# Reading an antibody interface on a DUF4926 domain protein

The target is a DUF4926 domain-containing protein from Pseudarthrobacter; the stretch shown may be only one domain of it. "DUF" marks a domain of unknown function.

Target sequence: MSKPKPLAVFRDSEEHPMNEVLADFIGSVVTVTRKDGRRHWGLLRPEVLDDYEVVMPDTGAPLATFDRQEIVELAVWSEA

The binder is an antibody Fv, a heavy and a light variable domain, written H: and L: and numbered sequentially along each chain.

Starting design: VH: QVQLQESGPGLVAPSQSLSITCTVSGFSLTDYGVNWVRQPPGKGLEWLGMIFSDSDAYYNSALKSRLSISKDNSKSQVFLKMNSLHTDDTARYYCARIEGLETDYWGQGTTLTVSS VL: DIVLTQSPASLSASVGETVTITCRASGNVAMFLAWYQQKQGKSPQLLVYSADELADGVPSRFSGSGSGTQYSLKINSLQPEDFGSYYCQHTDEDSYTFGGGTKLEIK

Here is the predicted structure of the unmutated complex.
């Protein structure tokens, strides 16, 4: 399945801290990239405290859980 | 300062096994992934596989049956093993750091010659 | 599996010229495309990631562009140190793929 061009791409920076960027895109379909290069795709939802998860958009099935500090890049595919 | 350095046997006979060690410094293998890439003489780059910070590894599908990648975080070393060598496996072998979507730092590479 | 086809396979150009190298993917790679430079006898070096983001220390005469299945690396005002080989690369969650390369010779 091909992916369209993302609506936005954010890298962790002083201007766009990832903890703020992730919060802004709860409810969006995203791809998150970890520092080690591992990627996760899905609908972004908050987890307990500082954790987030991505879930399957149509079923809500959990796909991955991560801490905001593990993420170096966020690609946004849909608006919340 | 980020550095990666490959070391291997140089010359190996066909049907034997290859073992190459990538020693890293200036970063932790618990934080970054590592790619393995080779380049036959006069030819292009070929991805071999990668290992993520949690030690999960993925391989080029054409070579998967012959490859193994592992690491020792405490020694700052990543290991590439390849079985059943052919003369076509003659190449320069690189390890390189994965940071997010980037393969940003490369070792100088080590040459493997597979010959009788 | 995505296949990357680079063109041209080799190219000669003069110092000061502008050159463009292309990378065509067999399927949509969604901007997950990088460009590497390899000077003769040296290790590859990252030039561009995410299709159009320059890596640190890369001169602004380099630029990446493209979307979907078609991507380009442009080198403005070619310098003598720019000769060598150029590779595009696509990354997926569990695999990486390189293009076949483009050899750039300066005259």

The starting design sits on a strongly charged site. Strand residues R11, T33, G37, R38, R39 and E73 form part of it, and loop residues S2, K3, P6, K35, D36 and W77 form the rest. Basic side chains dominate, with D36 and E73 as the acidic exceptions. The structures and the binding outcomes below are all computed predictions; nobody has measured them. Each variant is compared with the current lead, which at first is the starting design.

## 1. H:E99P/L:F32L

Tell me whether the H:E99P/L:F32L variant gains or loses affinity for the target.

It is predicted to lose affinity, so the starting design stays the lead. In the lead, H:E99 in CDR-H3 forms a salt bridge with target R11, and L:F32 in CDR-L1 packs against target R39 and W77. The variant's own contacts cannot be modelled with confidence. A likely reason is that proline brings no charge for R11 and leucine no aromatic ring for W77, though the two mutations are not separated.

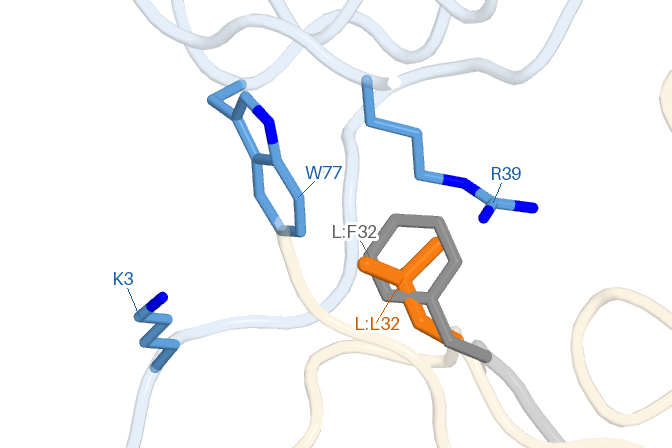
Close-up of L:F32L with target K3, R39 and W77; the old side chain is gray, the new one orange and the target's residues blue. Here and below, any dashes link polar atoms that lie close in one sampled model; the text counts only contacts that most of the models share.

## 2. H:F52H/H:I98Y

Is complex formation with the target favoured or disfavoured by H:F52H/H:I98Y?

Strongly disfavoured, by prediction, and the lead is unchanged. H:F52 in CDR-H2 lies over target D36, G37 and R38, while H:I98 in CDR-H3 makes only slight contact with K35, D36 and G37. No reliable placement emerges for either new side chain. Histidine is smaller and more polar than phenylalanine, which may weaken the packing, but H:I98Y could be equally to blame.

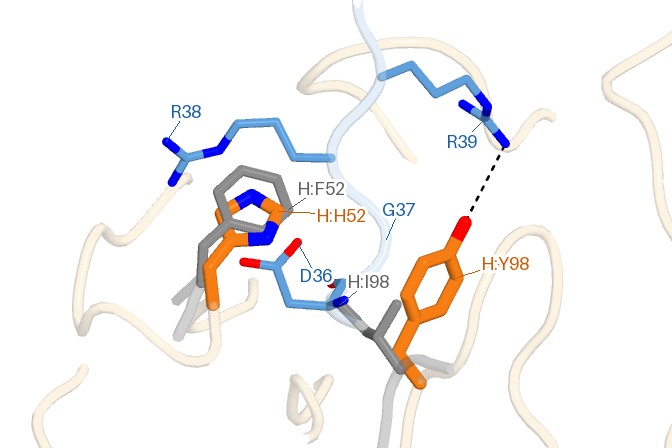
Close-up of H:F52H and H:I98Y with target D36, G37, R38 and R39.

## 3. H:S53T/H:D56N/L:Y49F

Is H:S53T/H:D56N/L:Y49F something I'd regret ordering, binding-wise?

Probably; predicted binding gets much worse, and the lead stays put. Two of the mutations are in CDR-H2. There, H:S53 hydrogen-bonds target D36 through both backbone and side chain, and H:D56 forms a salt bridge with target R38. L:Y49, a light-chain framework residue, packs on target R11. The variant's interface is not confidently resolved. Asparagine has no charge to offer R38, a plausible part of the loss, but three mutations share the result.

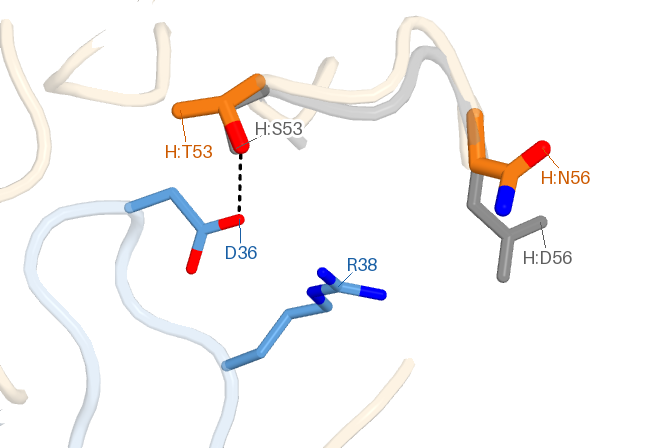
Close-up of H:S53T and H:D56N with target D36 and R38.

## 4. H:G100F/L:N28I

I was wondering whether you might tell me if the H:G100F/L:N28I change makes this binder a weaker binder of the target.

Yes, a far weaker binder by prediction, so it is not carried forward. H:G100 in CDR-H3 pairs backbone to backbone with target K35. L:N28 in CDR-L1 packs on S2 and K3 and uses its side chain to hydrogen-bond the backbone of K3. How the variant sits is uncertain. Isoleucine cannot make that side-chain hydrogen bond, and phenylalanine puts bulk where there was none; either could contribute.

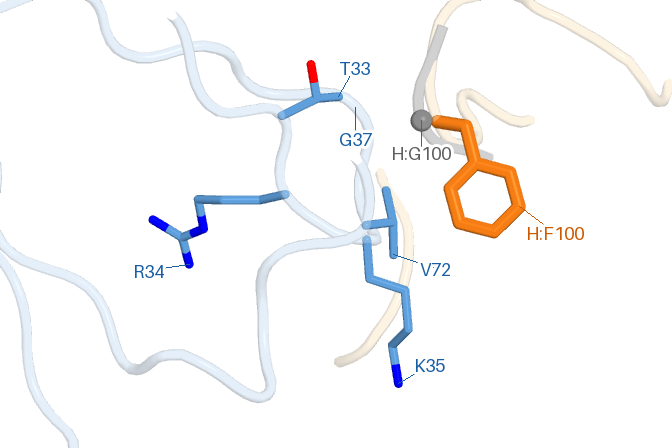
Close-up of H:G100F with target T33, R34, K35, G37 and V72.

## 5. H:L101Y/L:M31F/L:Y49E

Tell me whether the H:L101Y/L:M31F/L:Y49E variant gains or loses affinity for the target.

It is predicted to lose a great deal, and the lead holds. H:L101 in CDR-H3 packs on target T33, R39 and E73; L:M31 in CDR-L1 touches P6; L:Y49 rests on R11. The new contacts cannot be read reliably. Glutamate near R11 might look attractive on charge alone, so the result is not simply explained, and no single mutation can be singled out.

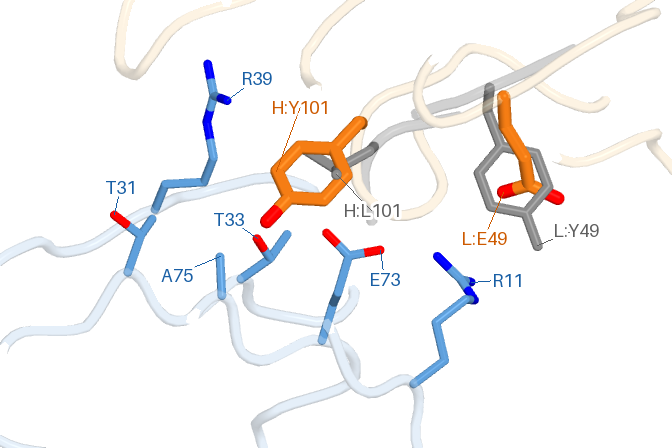
Close-up of H:L101Y and L:Y49E, with the variant laid onto the earlier design's pose, and target R11, T31, T33, R39, E73 and A75.

## 6. H:Y32P/H:D56N

Is complex formation with the target favoured or disfavoured by H:Y32P/H:D56N?

Strongly disfavoured, the model predicts, leaving the lead as it was. H:Y32 in CDR-H1 packs on target K35, and H:D56 in CDR-H2 both packs on R38 and pairs with its charge. The variant's pose is too uncertain to show what replaces them. The likely cost is a lost aromatic ring beside K35, a lost negative charge beside R38, or both.

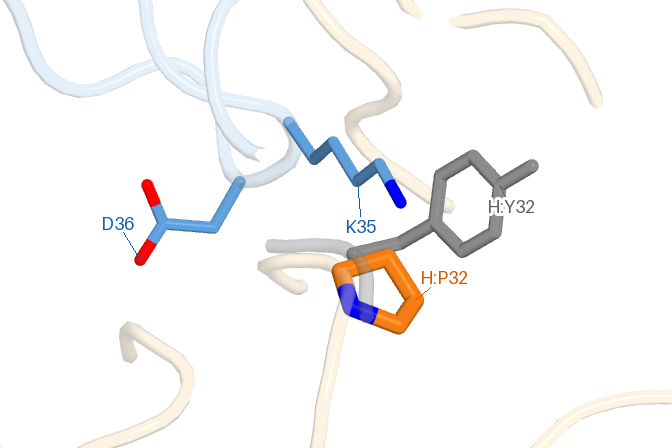
Close-up of H:Y32P with target K35 and D36.

## 7. L:F32Y

Is L:F32Y something I'd regret ordering, binding-wise?

No, it is predicted to improve binding, and it becomes the current lead. This single mutation in CDR-L1 keeps the ring packed on target R39, though contact with W77 is no longer registered. Around it, target R11 changes partners: its salt bridges with H:E99 and H:E102 disappear, while L:E53 forms a new one and L:S50 adds a hydrogen bond. H:L101 also stops packing on R39. Tyrosine keeps the aromatic ring and adds a polar hydroxyl, which may suit this charged surface better.

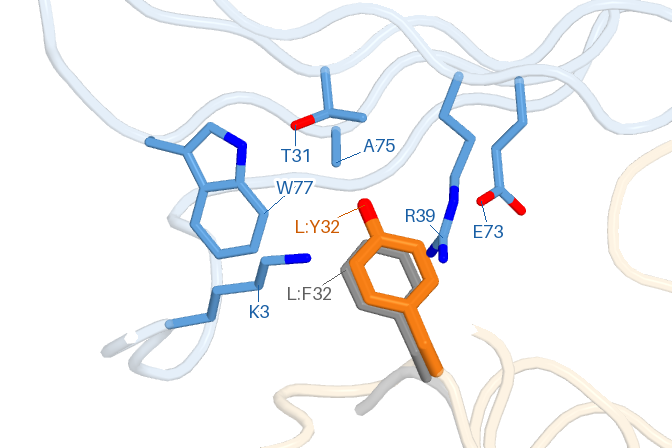
Close-up of L:F32Y with target K3, T31, R39, E73, A75 and W77.

## 8. H:F52S/H:G100F

I was wondering whether you might tell me if the H:F52S/H:G100F change makes this binder a weaker binder of the target.

Yes, much weaker in the prediction, so L:F32Y alone remains the lead. H:F52 covers target D36, G37 and R38, and H:G100 keeps its backbone pairing with K35. The variant gives no dependable contacts. Serine is too small to replace the phenylalanine's packing, a probable loss, while the added bulk at H:100 may also hurt.

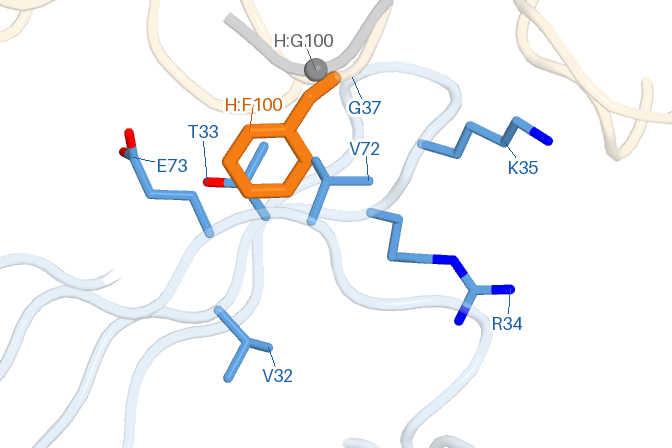
Close-up of H:G100F, with the variant laid onto the earlier design's pose, and target V32, T33, R34, K35, G37, V72 and E73.

## 9. H:D54E/L:Y32E

Tell me whether the H:D54E/L:Y32E variant gains or loses affinity for the target.

It is expected to lose affinity heavily, and the lead is kept. H:D54 in CDR-H2 forms a salt bridge with target R38; L:Y32 packs on R39. The replacements' contacts remain unclear. Glutamate keeps the charge at H:54, but at L:32 it gives up the aromatic ring, which may matter more than placing an acid near R39.

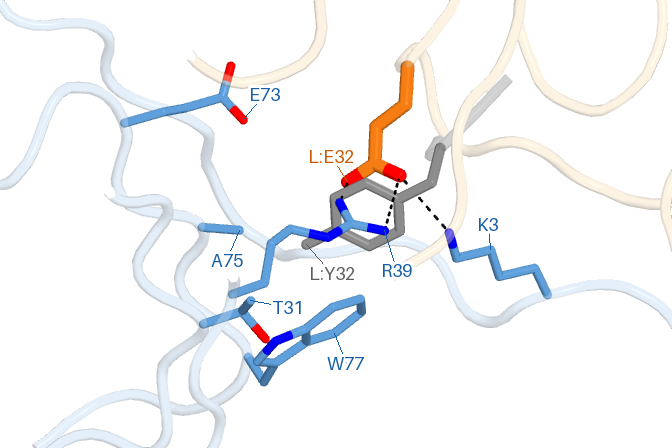
Close-up of L:Y32E with target K3, T31, R39, E73, A75 and W77.

## 10. H:E99A/L:T91N

Is complex formation with the target favoured or disfavoured by H:E99A/L:T91N?

Favoured, by prediction, and both mutations carry forward in the new lead. H:E99 no longer bridges to R11 in the lead and only grazes K35 and V72; alanine still grazes K35. In CDR-L3, L:N91 preserves the backbone hydrogen bond to target R39. Nearby, L:A30 now packs on W77 and L:E93 on R39. Removing a charge that has lost its partner probably costs little, but the gain belongs to the pair.

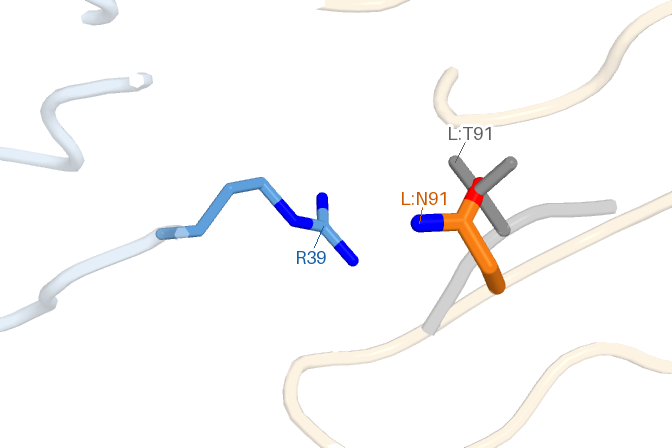
Close-up of L:T91N with target R39.

## 11. H:L101S/L:M31F/L:S50T

Is H:L101S/L:M31F/L:S50T something I'd regret ordering, binding-wise?

No, predicted binding improves, and all three mutations join the lead. H:L101 gives up packing on T33 and E73, and serine hydrogen-bonds E73 instead. L:M31 packs on K5 and P6; phenylalanine holds P6 and reaches V9 and A75. L:T50, in CDR-L2, keeps the hydrogen bond to R11. In CDR-H1, the backbone pairing with D36 passes from H:G33 to H:D31. The broader nonpolar contact at L:31 may help, but the trial does not isolate it.

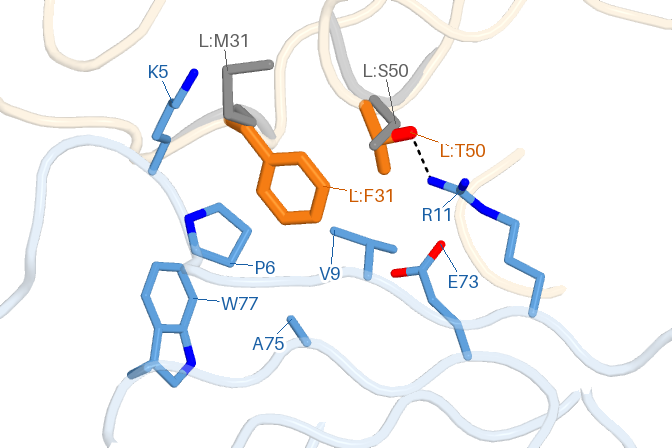
Close-up of L:M31F and L:S50T with target K5, P6, V9, R11, E73, A75 and W77.

## 12. H:I98D/L:N91W

I was wondering whether you might tell me if the H:I98D/L:N91W change makes this binder a weaker binder of the target.

Yes, far weaker as modelled, and the lead does not change. H:I98 makes light contact with target K35, D36 and G37, while L:N91 supplies a backbone hydrogen bond to R39. The variant's arrangement is not trustworthy enough to describe. An aspartate close to target D36 may be repelled, but the bulky tryptophan is an equally open suspect.

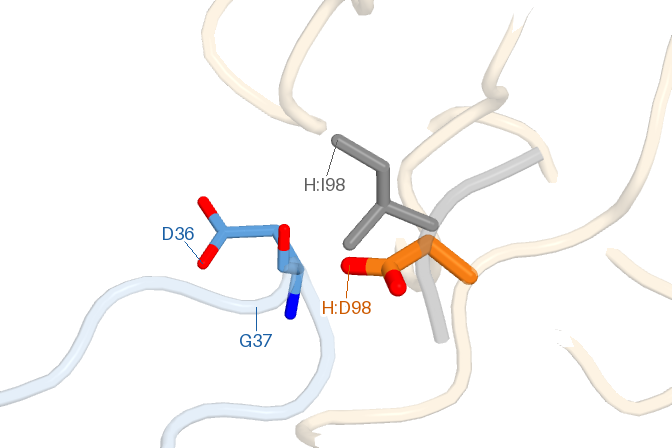
Close-up of H:I98D with target D36 and G37.

## 13. L:Y32F/L:T50S

Tell me whether the L:Y32F/L:T50S variant gains or loses affinity for the target.

It is predicted to lose affinity by a wide margin, so it is set aside. Yet L:F32 still packs on R39 and W77 and adds T31, and L:S50 hydrogen-bonds both R11 and E73. Among the losses are L:N28's hydrogen bond to the backbone of S2 and L:F31's packing on V9. These contacts do not account for so large a drop.

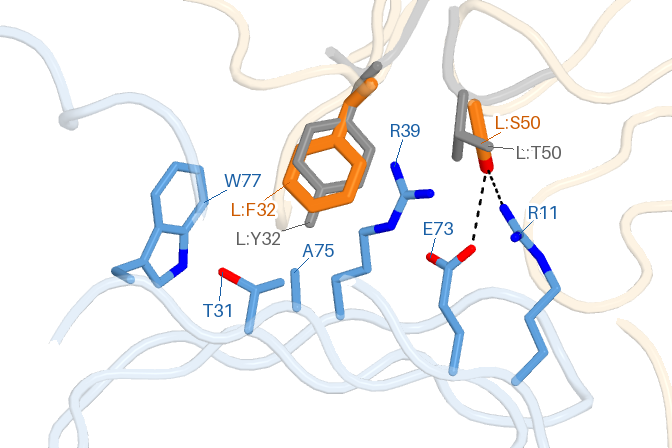
Close-up of L:Y32F and L:T50S with target R11, T31, R39, E73, A75 and W77.

## 14. H:G100Y/L:A30L

Is complex formation with the target favoured or disfavoured by H:G100Y/L:A30L?

Strongly disfavoured, according to the prediction, and the lead stands. H:Y100 packs on target R11 and V72 but loses the backbone pairing with K35. L:L30 moves from W77 to K3. Elsewhere, H:F52 loses G37, H:D56 no longer packs on R38, and H:S101 trades E73 for R39 and the backbone of G37. The large tyrosine side chain may disturb the loop's fit, though L:A30L shares the outcome.

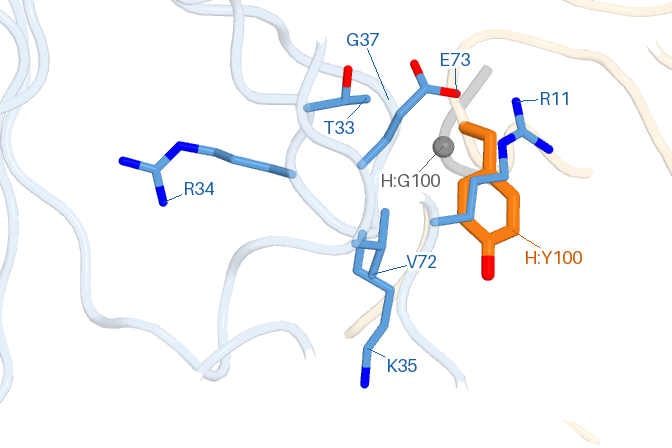
Close-up of H:G100Y with target R11, T33, R34, K35, G37, V72 and E73.

## 15. H:S53W/H:S101I/L:Y49L

Is H:S53W/H:S101I/L:Y49L something I'd regret ordering, binding-wise?

Probably; binding is predicted to get far worse, and the lead is retained. H:S53 hydrogen-bonds target D36, H:S101 hydrogen-bonds E73, and L:Y49 packs on R11. No firm picture of the replacements is available. Tryptophan and isoleucine cannot reproduce the serine side chains' hydrogen bonds to acidic residues, a plausible cause, although L:Y49L may contribute.

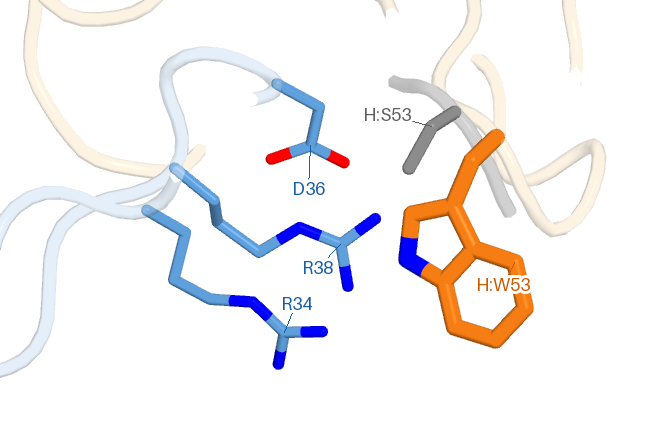
Close-up of H:S53W with target R34, D36 and R38.

## The best design and what this target wants

The overall best is the lead from variant 11, predicted to bind far better than the start. It carries H:E99A, H:L101S, L:M31F, L:F32Y, L:S50T and L:T91N.

Final design: VH: QVQLQESGPGLVAPSQSLSITCTVSGFSLTDYGVNWVRQPPGKGLEWLGMIFSDSDAYYNSALKSRLSISKDNSKSQVFLKMNSLHTDDTARYYCARIAGSETDYWGQGTTLTVSS VL: DIVLTQSPASLSASVGETVTITCRASGNVAFYLAWYQQKQGKSPQLLVYTADELADGVPSRFSGSGSGTQYSLKINSLQPEDFGSYYCQHNDEDSYTFGGGTKLEIK

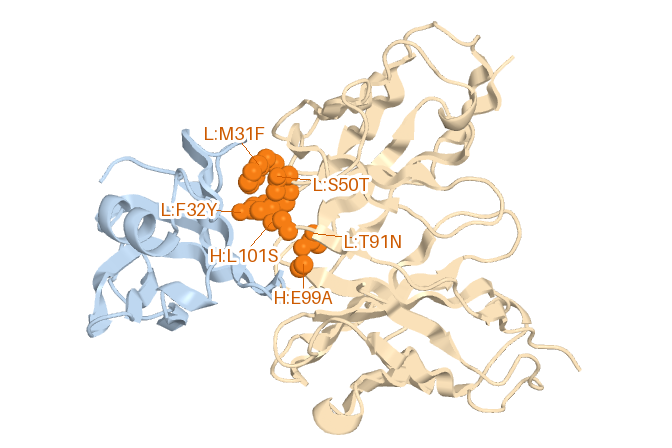
The whole final complex, with the target pale blue, the binder pale orange and the side chains that differ from the start as orange spheres.

The predictions favor a heavy chain that meets the K35 to R38 stretch with its existing chemistry. That means an aromatic ring at H:32 and H:52, a small hydrogen-bonding serine at H:53, and acids at H:54 and H:56 for R38. Every departure tried at these positions fares far worse, but always alongside another mutation, so each requirement is likely rather than proven. At H:100, glycine looks best: phenylalanine and tyrosine both accompany large losses. H:98 is poorly served by tyrosine or aspartate, again in combinations.

At H:99, alanine is acceptable once L:E53 holds R11, while proline appears in a losing pair. At H:101, serine suits E73 in the best design; tyrosine and isoleucine both appear in failures.

On the light chain, L:32 gives the clearest lesson, because F32Y improves the prediction by itself. Leucine, glutamate and a return to phenylalanine all appear in losing variants. Phenylalanine at L:31 reaches a nonpolar patch of P6, V9 and A75, but it succeeds in one combination and fails in another, so its context matters. Tyrosine at L:49 is best left alone, and threonine at L:50 and glutamate at L:53 both engage R11. Asparagine at L:28, alanine at L:30 and asparagine at L:91 are sensible to keep, since bulkier replacements there accompany large losses.

Overall, the predictions favor acids facing the arginines, aromatic rings where they already pack, and small residues where the loops run close to the target. They warn against bulk at H:100 and against giving up the charges that face R38.